A tryptophan, its broad aromatic ring surrounded by both charged and nonpolar neighbours, marks the binding site on this target, a HEAT repeat domain-containing protein from Acinetobacter. The designs are variants of an 82-residue minibinder with four helices.

Target sequence: MRNLLNKVKKLFGFKSMSQKMEQGNPYLKIDESKTTQEQCERLLLLEHEDHIEIIWDLQMRKDPYAIPYIKRAIFLKPHLAYLTSEEDSTYFKRCLWVLQEIGTVEAINLIEEYTHSDKEELAEQARYRIYRINGGT

Starting binder: SEYEDIFEAFKEQFPDEPELIELMEKLVEVIKKLANGEEITEEDKEVVKQSKKVAKQTDVPAMDRLYGLLLLEYKKLKRRNQ

The predicted pose of the binder on its target:
Amino acid sequence: MRNLLNKVKKLFGFKSMSQKMEQGNPYLKIDESKTTQEQCERLLLLEHEDHIEIIWDLQMRKDPYAIPYIKRAIFLKPHLAYLTSEEDSTYFKRCLWVLQEIGTVEAINLIEEYTHSDKEELAEQARYRIYRINGGT
Amino acid sequence: SEYEDIFEAFKEQFPDEPELIELMEKLVEVIKKLANGEEITEEDKEVVKQSKKVAKQTDVPAMDRLYGLLLLEYKKLKRRNQ
Repeated sequence: MRNLLNKVKKLFGFKSMSQKMEQGNPYLKIDESKTTQEQCERLLLLEHEDHIEIIWDLQMRKDPYAIPYIKRAIFLKPHLAYLTSEEDSTYFKRCLWVLQEIGTVEAINLIEEYTHSDKEELAEQARYRIYRINGGT
Repeated sequence: SEYEDIFEAFKEQFPDEPELIELMEKLVEVIKKLANGEEITEEDKEVVKQSKKVAKQTDVPAMDRLYGLLLLEYKKLKRRNQ
């Protein structure tokens, strides 16, 4: 187990590897039929089950317009009935990854703020994300 | 299925990663079991544990998506049993 996890971290932990993975997955595409604003607005609605797909889409768009919507989406997790509390770390990872890929000062400062969150799962993933930002540059 | 397509795309792009391919293959089988309402074994639970660690601690998008689909199927099954 440790050897597999360490090998995966070494191979897939860098920015260029994430780009390769995106090219090789037919389900990780920008929805060309929608604007960034439309995806952001839909992200905040509770009556669908597409939140993870929208977050991946926004990660690929890298548009700073999404920052305030990701901020709000982080706190929507408890209201997404189709997701459980056991998934908080994974959901938070995906939201923070969008902020890293946007990469503006505002986005990075928000990730750093979350390292101090009372939600340990969010704080853990924010610390991981900061580690990646500092170690992968 | 979406999870099968994700796995096949990953194998095509990264054929030299047999350990991760093996984990993903086992994870896809657990997803199928849950989708079919089948009980999972102690071995299946270990696959889920390993998959969670990979999904939490690495940046492998295919793994993140597969693990998310697993959790969705598990929640569907629990709701039907309530």

Every structure and outcome here comes from computer prediction, and none has been measured in the laboratory. Each mutant is made from the best design so far and compared with it, and mutations always refer to the binder.

The first mutant combines F14W and D59Y, both in loops, with K75G in helix 4, and is expected to be a weaker binder than the start. It enlarges an aromatic ring and removes two charges. Neither design can be placed reliably on the target, so contacts offer no explanation.

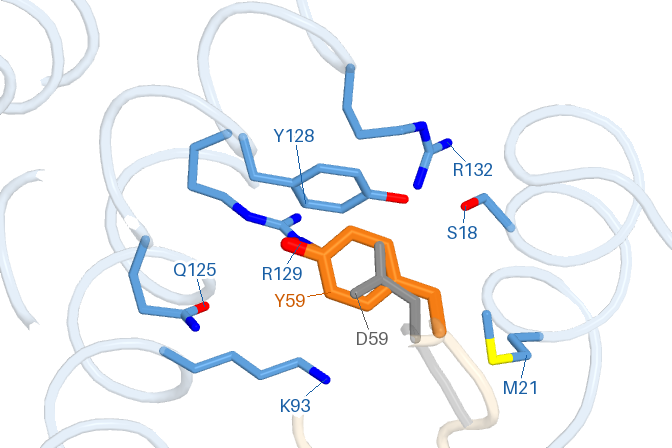
D59Y is shown with the old side chain in gray, the new one in orange, and target residues including Y128, R129 and R132 in blue. The close-ups each come from a single predicted structure, whose polar contacts are dashed; a bond that most other predictions lack is treated as absent in the text.

D59E, on its own, is also expected to give a weaker binder. Glutamate keeps the negative charge but holds it one carbon farther out. Length may therefore matter in this loop, although the binding geometry is too uncertain to show why.

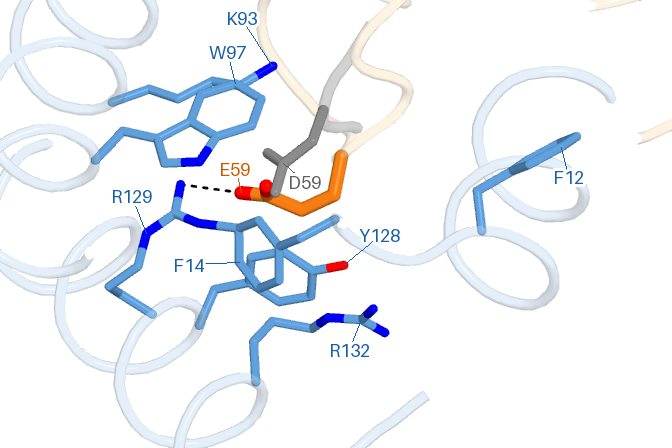
D59E is shown with target residues W97, Y128, R129 and R132.

With I6T, K53L and D64F, in helices 1, 3 and 4, the prediction is again a weaker binder. A nonpolar side chain becomes polar and two charged ones become greasy. The modelled complex remains unreliable, and the effects cannot be separated.

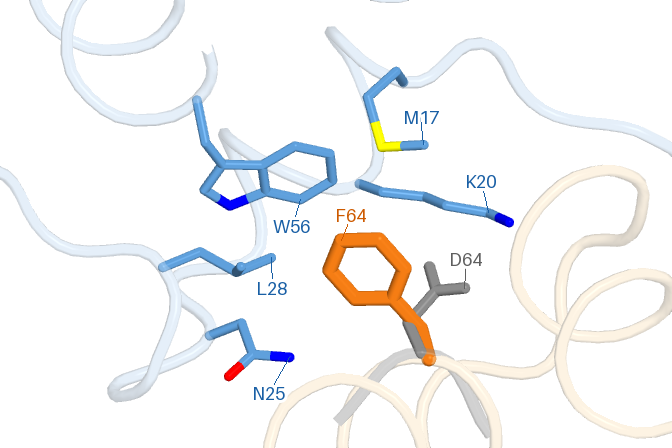
D64F appears with target residues N25, L28 and W56, the old binder overlaid on the new pose.

A9R in helix 1, L20F in helix 2 and the loop mutation D59Q together make an expected weaker binder. They add a positive charge, introduce a ring and replace an acid with a neutral amide, but there are no trustworthy contacts to interpret.

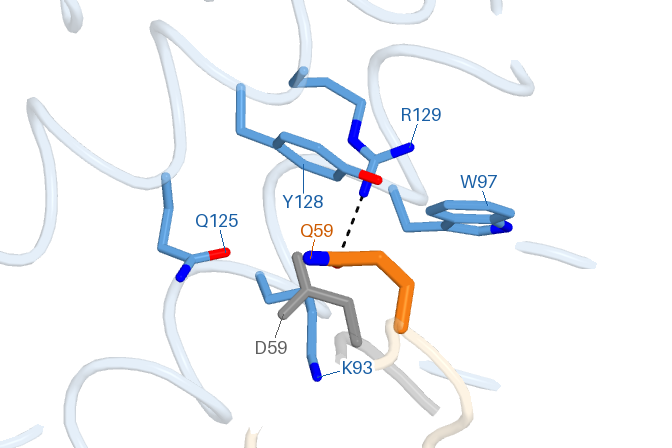
D59Q appears with target residues K93, W97, Y128 and R129, the old binder overlaid on the new pose.

The helix 1 mutant F10M is expected to bind more weakly. A flat, rigid ring gives way to a flexible nonpolar chain, which suggests that shape counts here, though the binder's placement is still unresolved. The start remains the best design so far.

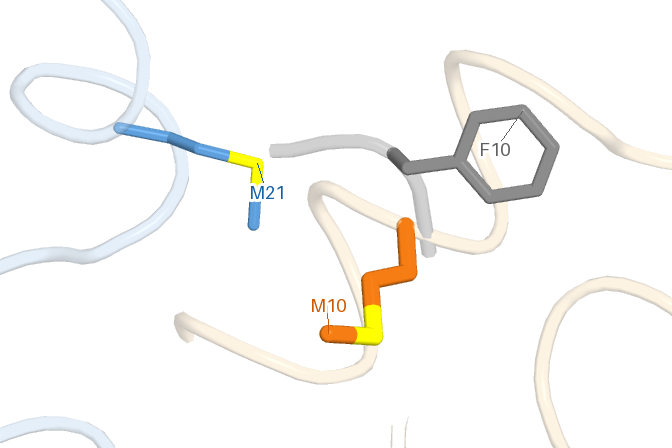
F10M appears with target M21, the old binder overlaid on the new pose.

G68Y, in helix 4, is expected to make a stronger binder. The design now takes a well-defined position, with the tyrosine resting against target I52. Glycine has no side chain to offer and tends to destabilize helices, so tyrosine may both cover a nonpolar spot and steady its own helix. G68Y is carried forward.

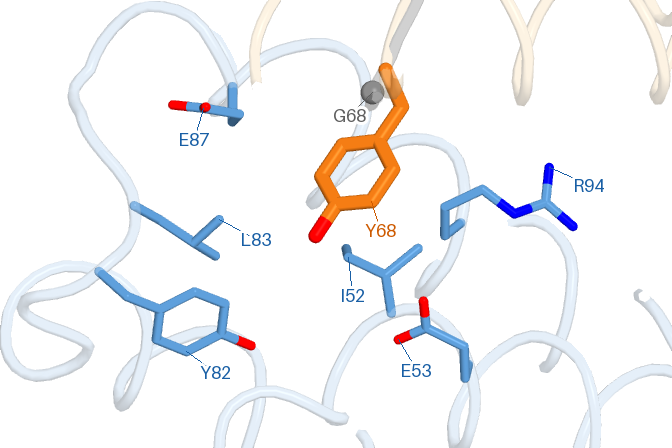
G68Y is shown with target residues I52, E53, Y82 and L83.

Changing that same position by Y68V yields an expected weaker binder. Valine still touches target I52, but binder L23 loses target L4, and binder D64 no longer lies against target K93. Merely reaching I52 is apparently not enough: valine offers less surface than tyrosine, and its branching near the backbone is awkward in a helix. Y68 stays.

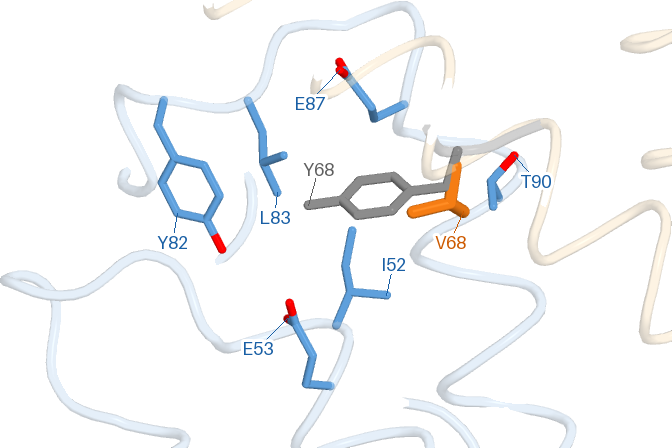
Y68V is shown with target residues I52, Y82, E87 and T90.

Q57H, at the end of helix 3, is expected to be a stronger binder. Like glutamine, histidine lies against target L5 and K9 and keeps a backbone hydrogen bond to target Y128. The hydrogen bond to K9 disappears, as does the packing of binder D64 against target K93. The ring may fit better, but the contacts do not explain the gain. The best design so far now carries G68Y and Q57H.

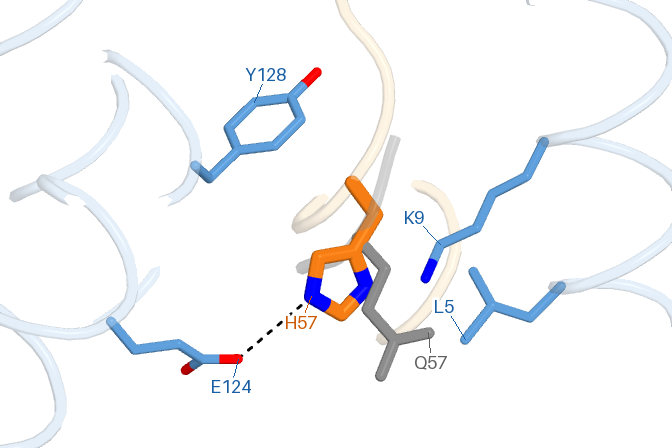
Q57H is shown with target residues L5, K9, E124 and Y128.

For D59L, the expectation is a much weaker binder. The aspartate, in the loop between helices 3 and 4, nestles against target W97, Y128 and R132, hydrogen-bonds to Y128, and forms salt bridges with R129 and R132. Leucine has a similar branched shape but neither charge nor side-chain hydrogen bonding, and the mutant has no dependable placement. The aspartate probably anchors the binder, which would also fit the earlier losses involving this position.

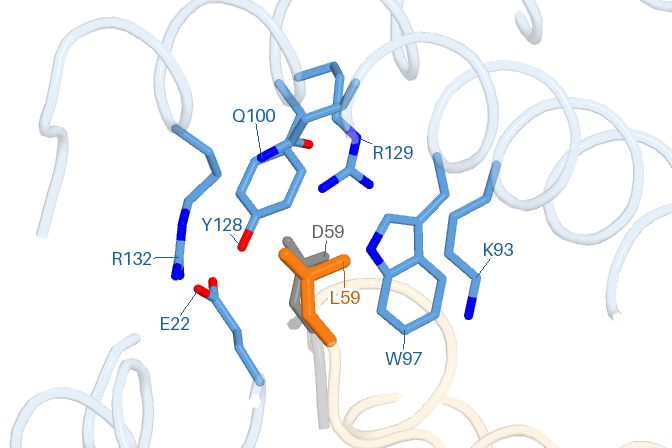
D59L is shown with target residues K93, W97, Y128, R129 and R132.

H57E is expected to produce a weaker binder. Glutamate stays against target L5 and gains a salt bridge with target K9, but gives up the packing on that lysine and the backbone hydrogen bond to target Y128. Charged groups must shed some water to pair, so the new bridge may not repay what is lost. Histidine is kept.

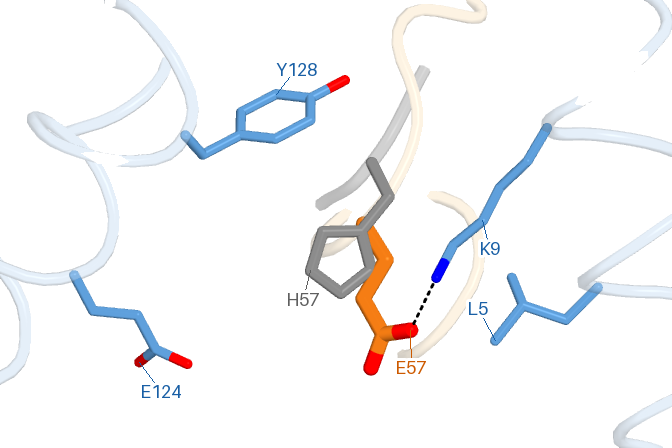
H57E is shown with target residues L5, K9, E124 and Y128.

The mutant carrying I6W, A55E and P61I, in helices 1, 3 and 4, is expected to be a much weaker binder. The whole binder shifts. Its residue 6 moves from target Y27 to M21 and N25, and its residue 61 from target M21 to S18, E22 and W97. Binder residue 55 keeps its backbone hydrogen bond to target K93 and now also meets T90.

Elsewhere, new contacts such as binder I31 with target Y82 appear, while binder L20 leaves target F12 and binder K56 loses its backbone hydrogen bond to target Q125. Three larger side chains may force a poorer overall fit, but no single one can be blamed.

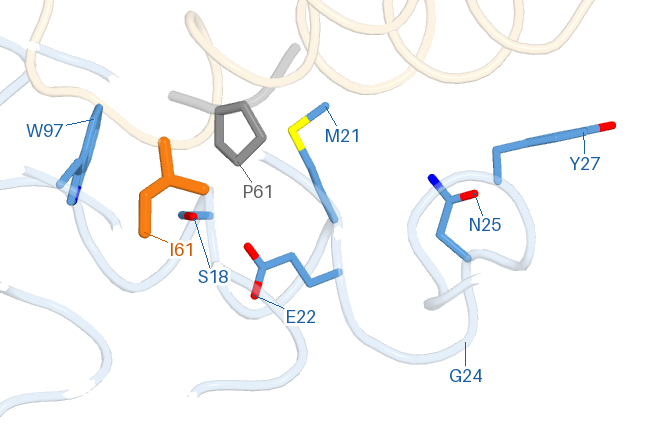
P61I is shown with target residues S18, M21, E22 and W97.

A much weaker binder is also expected from D59G. Removing the side chain removes the acid that pairs with target R129 and R132, and the complex again becomes ill-defined. Since glycine adds no bulk, the problem it shares with leucine is probably the missing carboxylate.

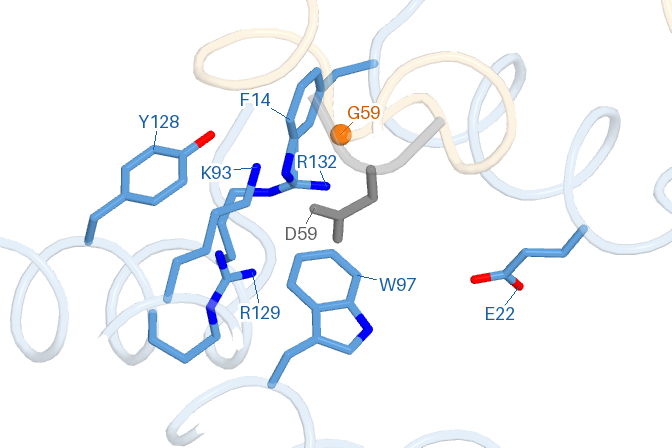
D59G is shown with target residues W97, Y128, R129 and R132.

F10A is expected to bind much more weakly. The helix 1 phenylalanine leans on target M21, whereas alanine makes no lasting contact. The binder shifts, its F14 leaving target K20 and M21 and its L20 leaving target F12. New contacts, including binder P61 with target L28 and binder R65 with target Y27, do not compensate. Taken with F10M, this suggests that the ring supports a larger hydrophobic cluster.

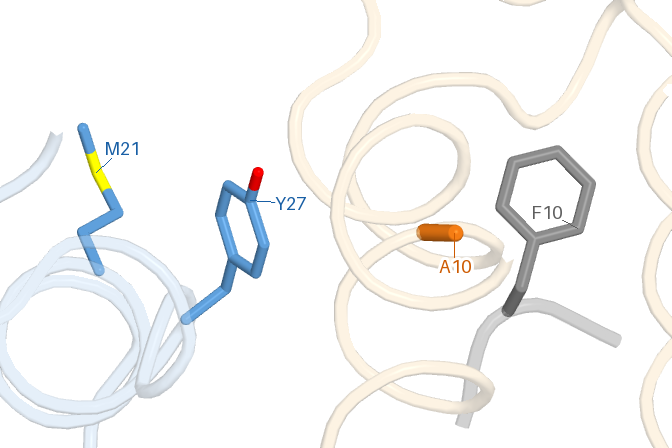
F10A is shown with target residues M21 and Y27.

Together, H57Q, V60M and K75G are expected to make a much stronger binder. The restored glutamine only grazes target L5, K9 and Y128. In the loop, valine touches target F12 and M21, while the longer methionine lies against V8 and F12. In helix 4, losing the lysine removes a salt bridge with target E87 and a hydrogen bond to the backbone of target Y82, leaving a glycine that just brushes target T84.

Binder L20, K52 and K53 gain contacts with target L4, E87 and M1 respectively, while binder F10, F14 and L20 lose theirs with target M21, K20 and F12. Methionine may seat the binder better on the greasy face of the target's first helix. Still, no variant isolates V60M or K75G, and the earlier comparison at position 57 favors histidine, so the credit belongs to the set. All three are carried forward.

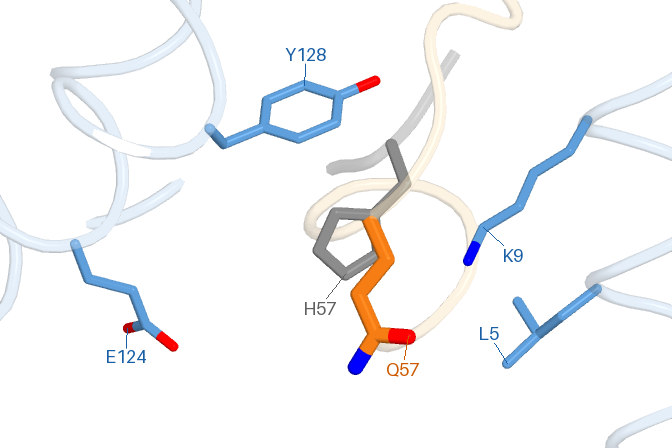
H57Q is shown with target residues L5, K9, E124 and Y128.

In this new background, Y68G gives an expected much weaker binder. Glycine cannot keep the contact with target I52, and binder K52 leaves target E87, although binder L71 now meets E87 and binder F10 regains target M21. The tyrosine seems to matter even after the interface has improved elsewhere, and it is retained.

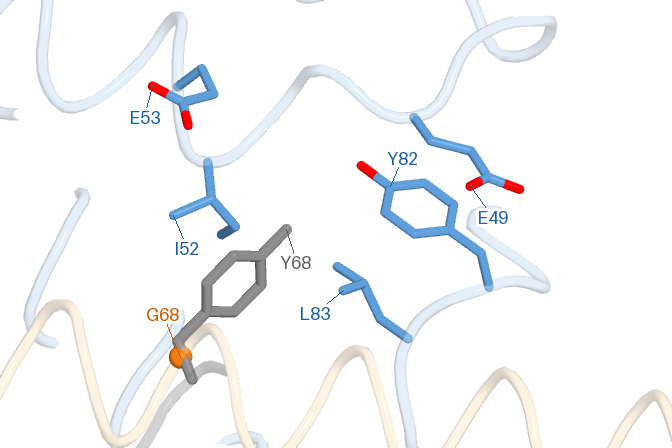
Y68G is shown with target residues E49, I52, E53 and Y82.

Combining E17L, D59N and Y68I is expected to leave a much weaker binder. Before mutation, the binder's loop residue E17 forms a salt bridge with target K7 and touches L11, its D59 pairs with target R129 and R132, and its Y68 covers target I52. Afterwards, no reliable complex emerges. Asparagine resembles aspartate without the charge, so a lost anchor is plausible, but the other two mutations could contribute as well.

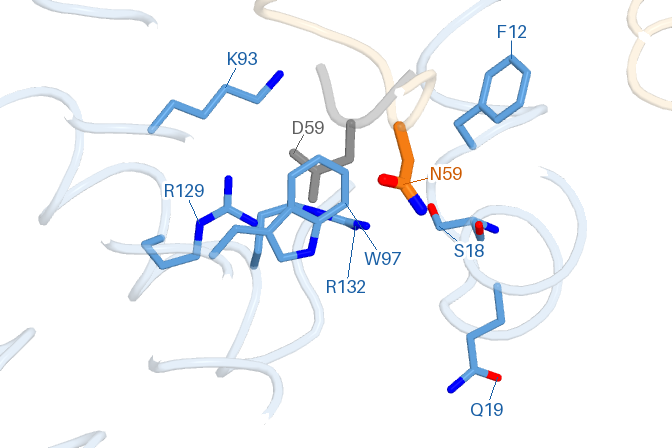
D59N appears with target residues K93, W97, R129 and R132, the mutant overlaid on the earlier design's pose.

The best design overall differs from the start by V60M, G68Y and K75G, with glutamine back at position 57. It is expected to be a much stronger binder than the start, and its interface is modelled with confidence.

Final binder: SEYEDIFEAFKEQFPDEPELIELMEKLVEVIKKLANGEEITEEDKEVVKQSKKVAKQTDMPAMDRLYYLLLLEYGKLKRRNQ

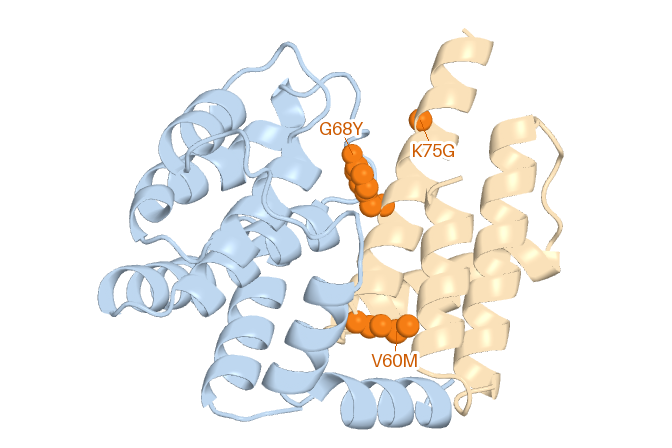
The whole final complex shows the target in pale blue and the binder in pale orange, with side chains that differ from the start as orange spheres.

The predictions favor, above all, an aspartate at binder position 59, resting against target W97 and Y128 and pairing with R129 and R132. They also favor a large aromatic side chain at position 68, where tyrosine covers target I52, and phenylalanine at position 10, which ends up against target F12. That ring joins binder F14, L20, L23, V54 and M60 in a nonpolar face that meets target L4, L5, V8, F12 and M21.

Supporting contacts, not tested individually, include binder P61 against target W56 and W97, and salt bridges from binder E17 and E19 to target K7, binder D64 to target K93, and binder R65 to target E53. Position 57 accepts histidine or glutamine, and the lysine at 75 is dispensable in the final combination.

The predictions argue against replacing binder D59, even with another acid, against shrinking the aromatic side chains at 10 and 68, against glutamate at 57, and against enlarging positions 6, 55 and 61 together. What they favor is a short acid placed at the target's arginine pair, backed by well-fitted hydrophobic side chains.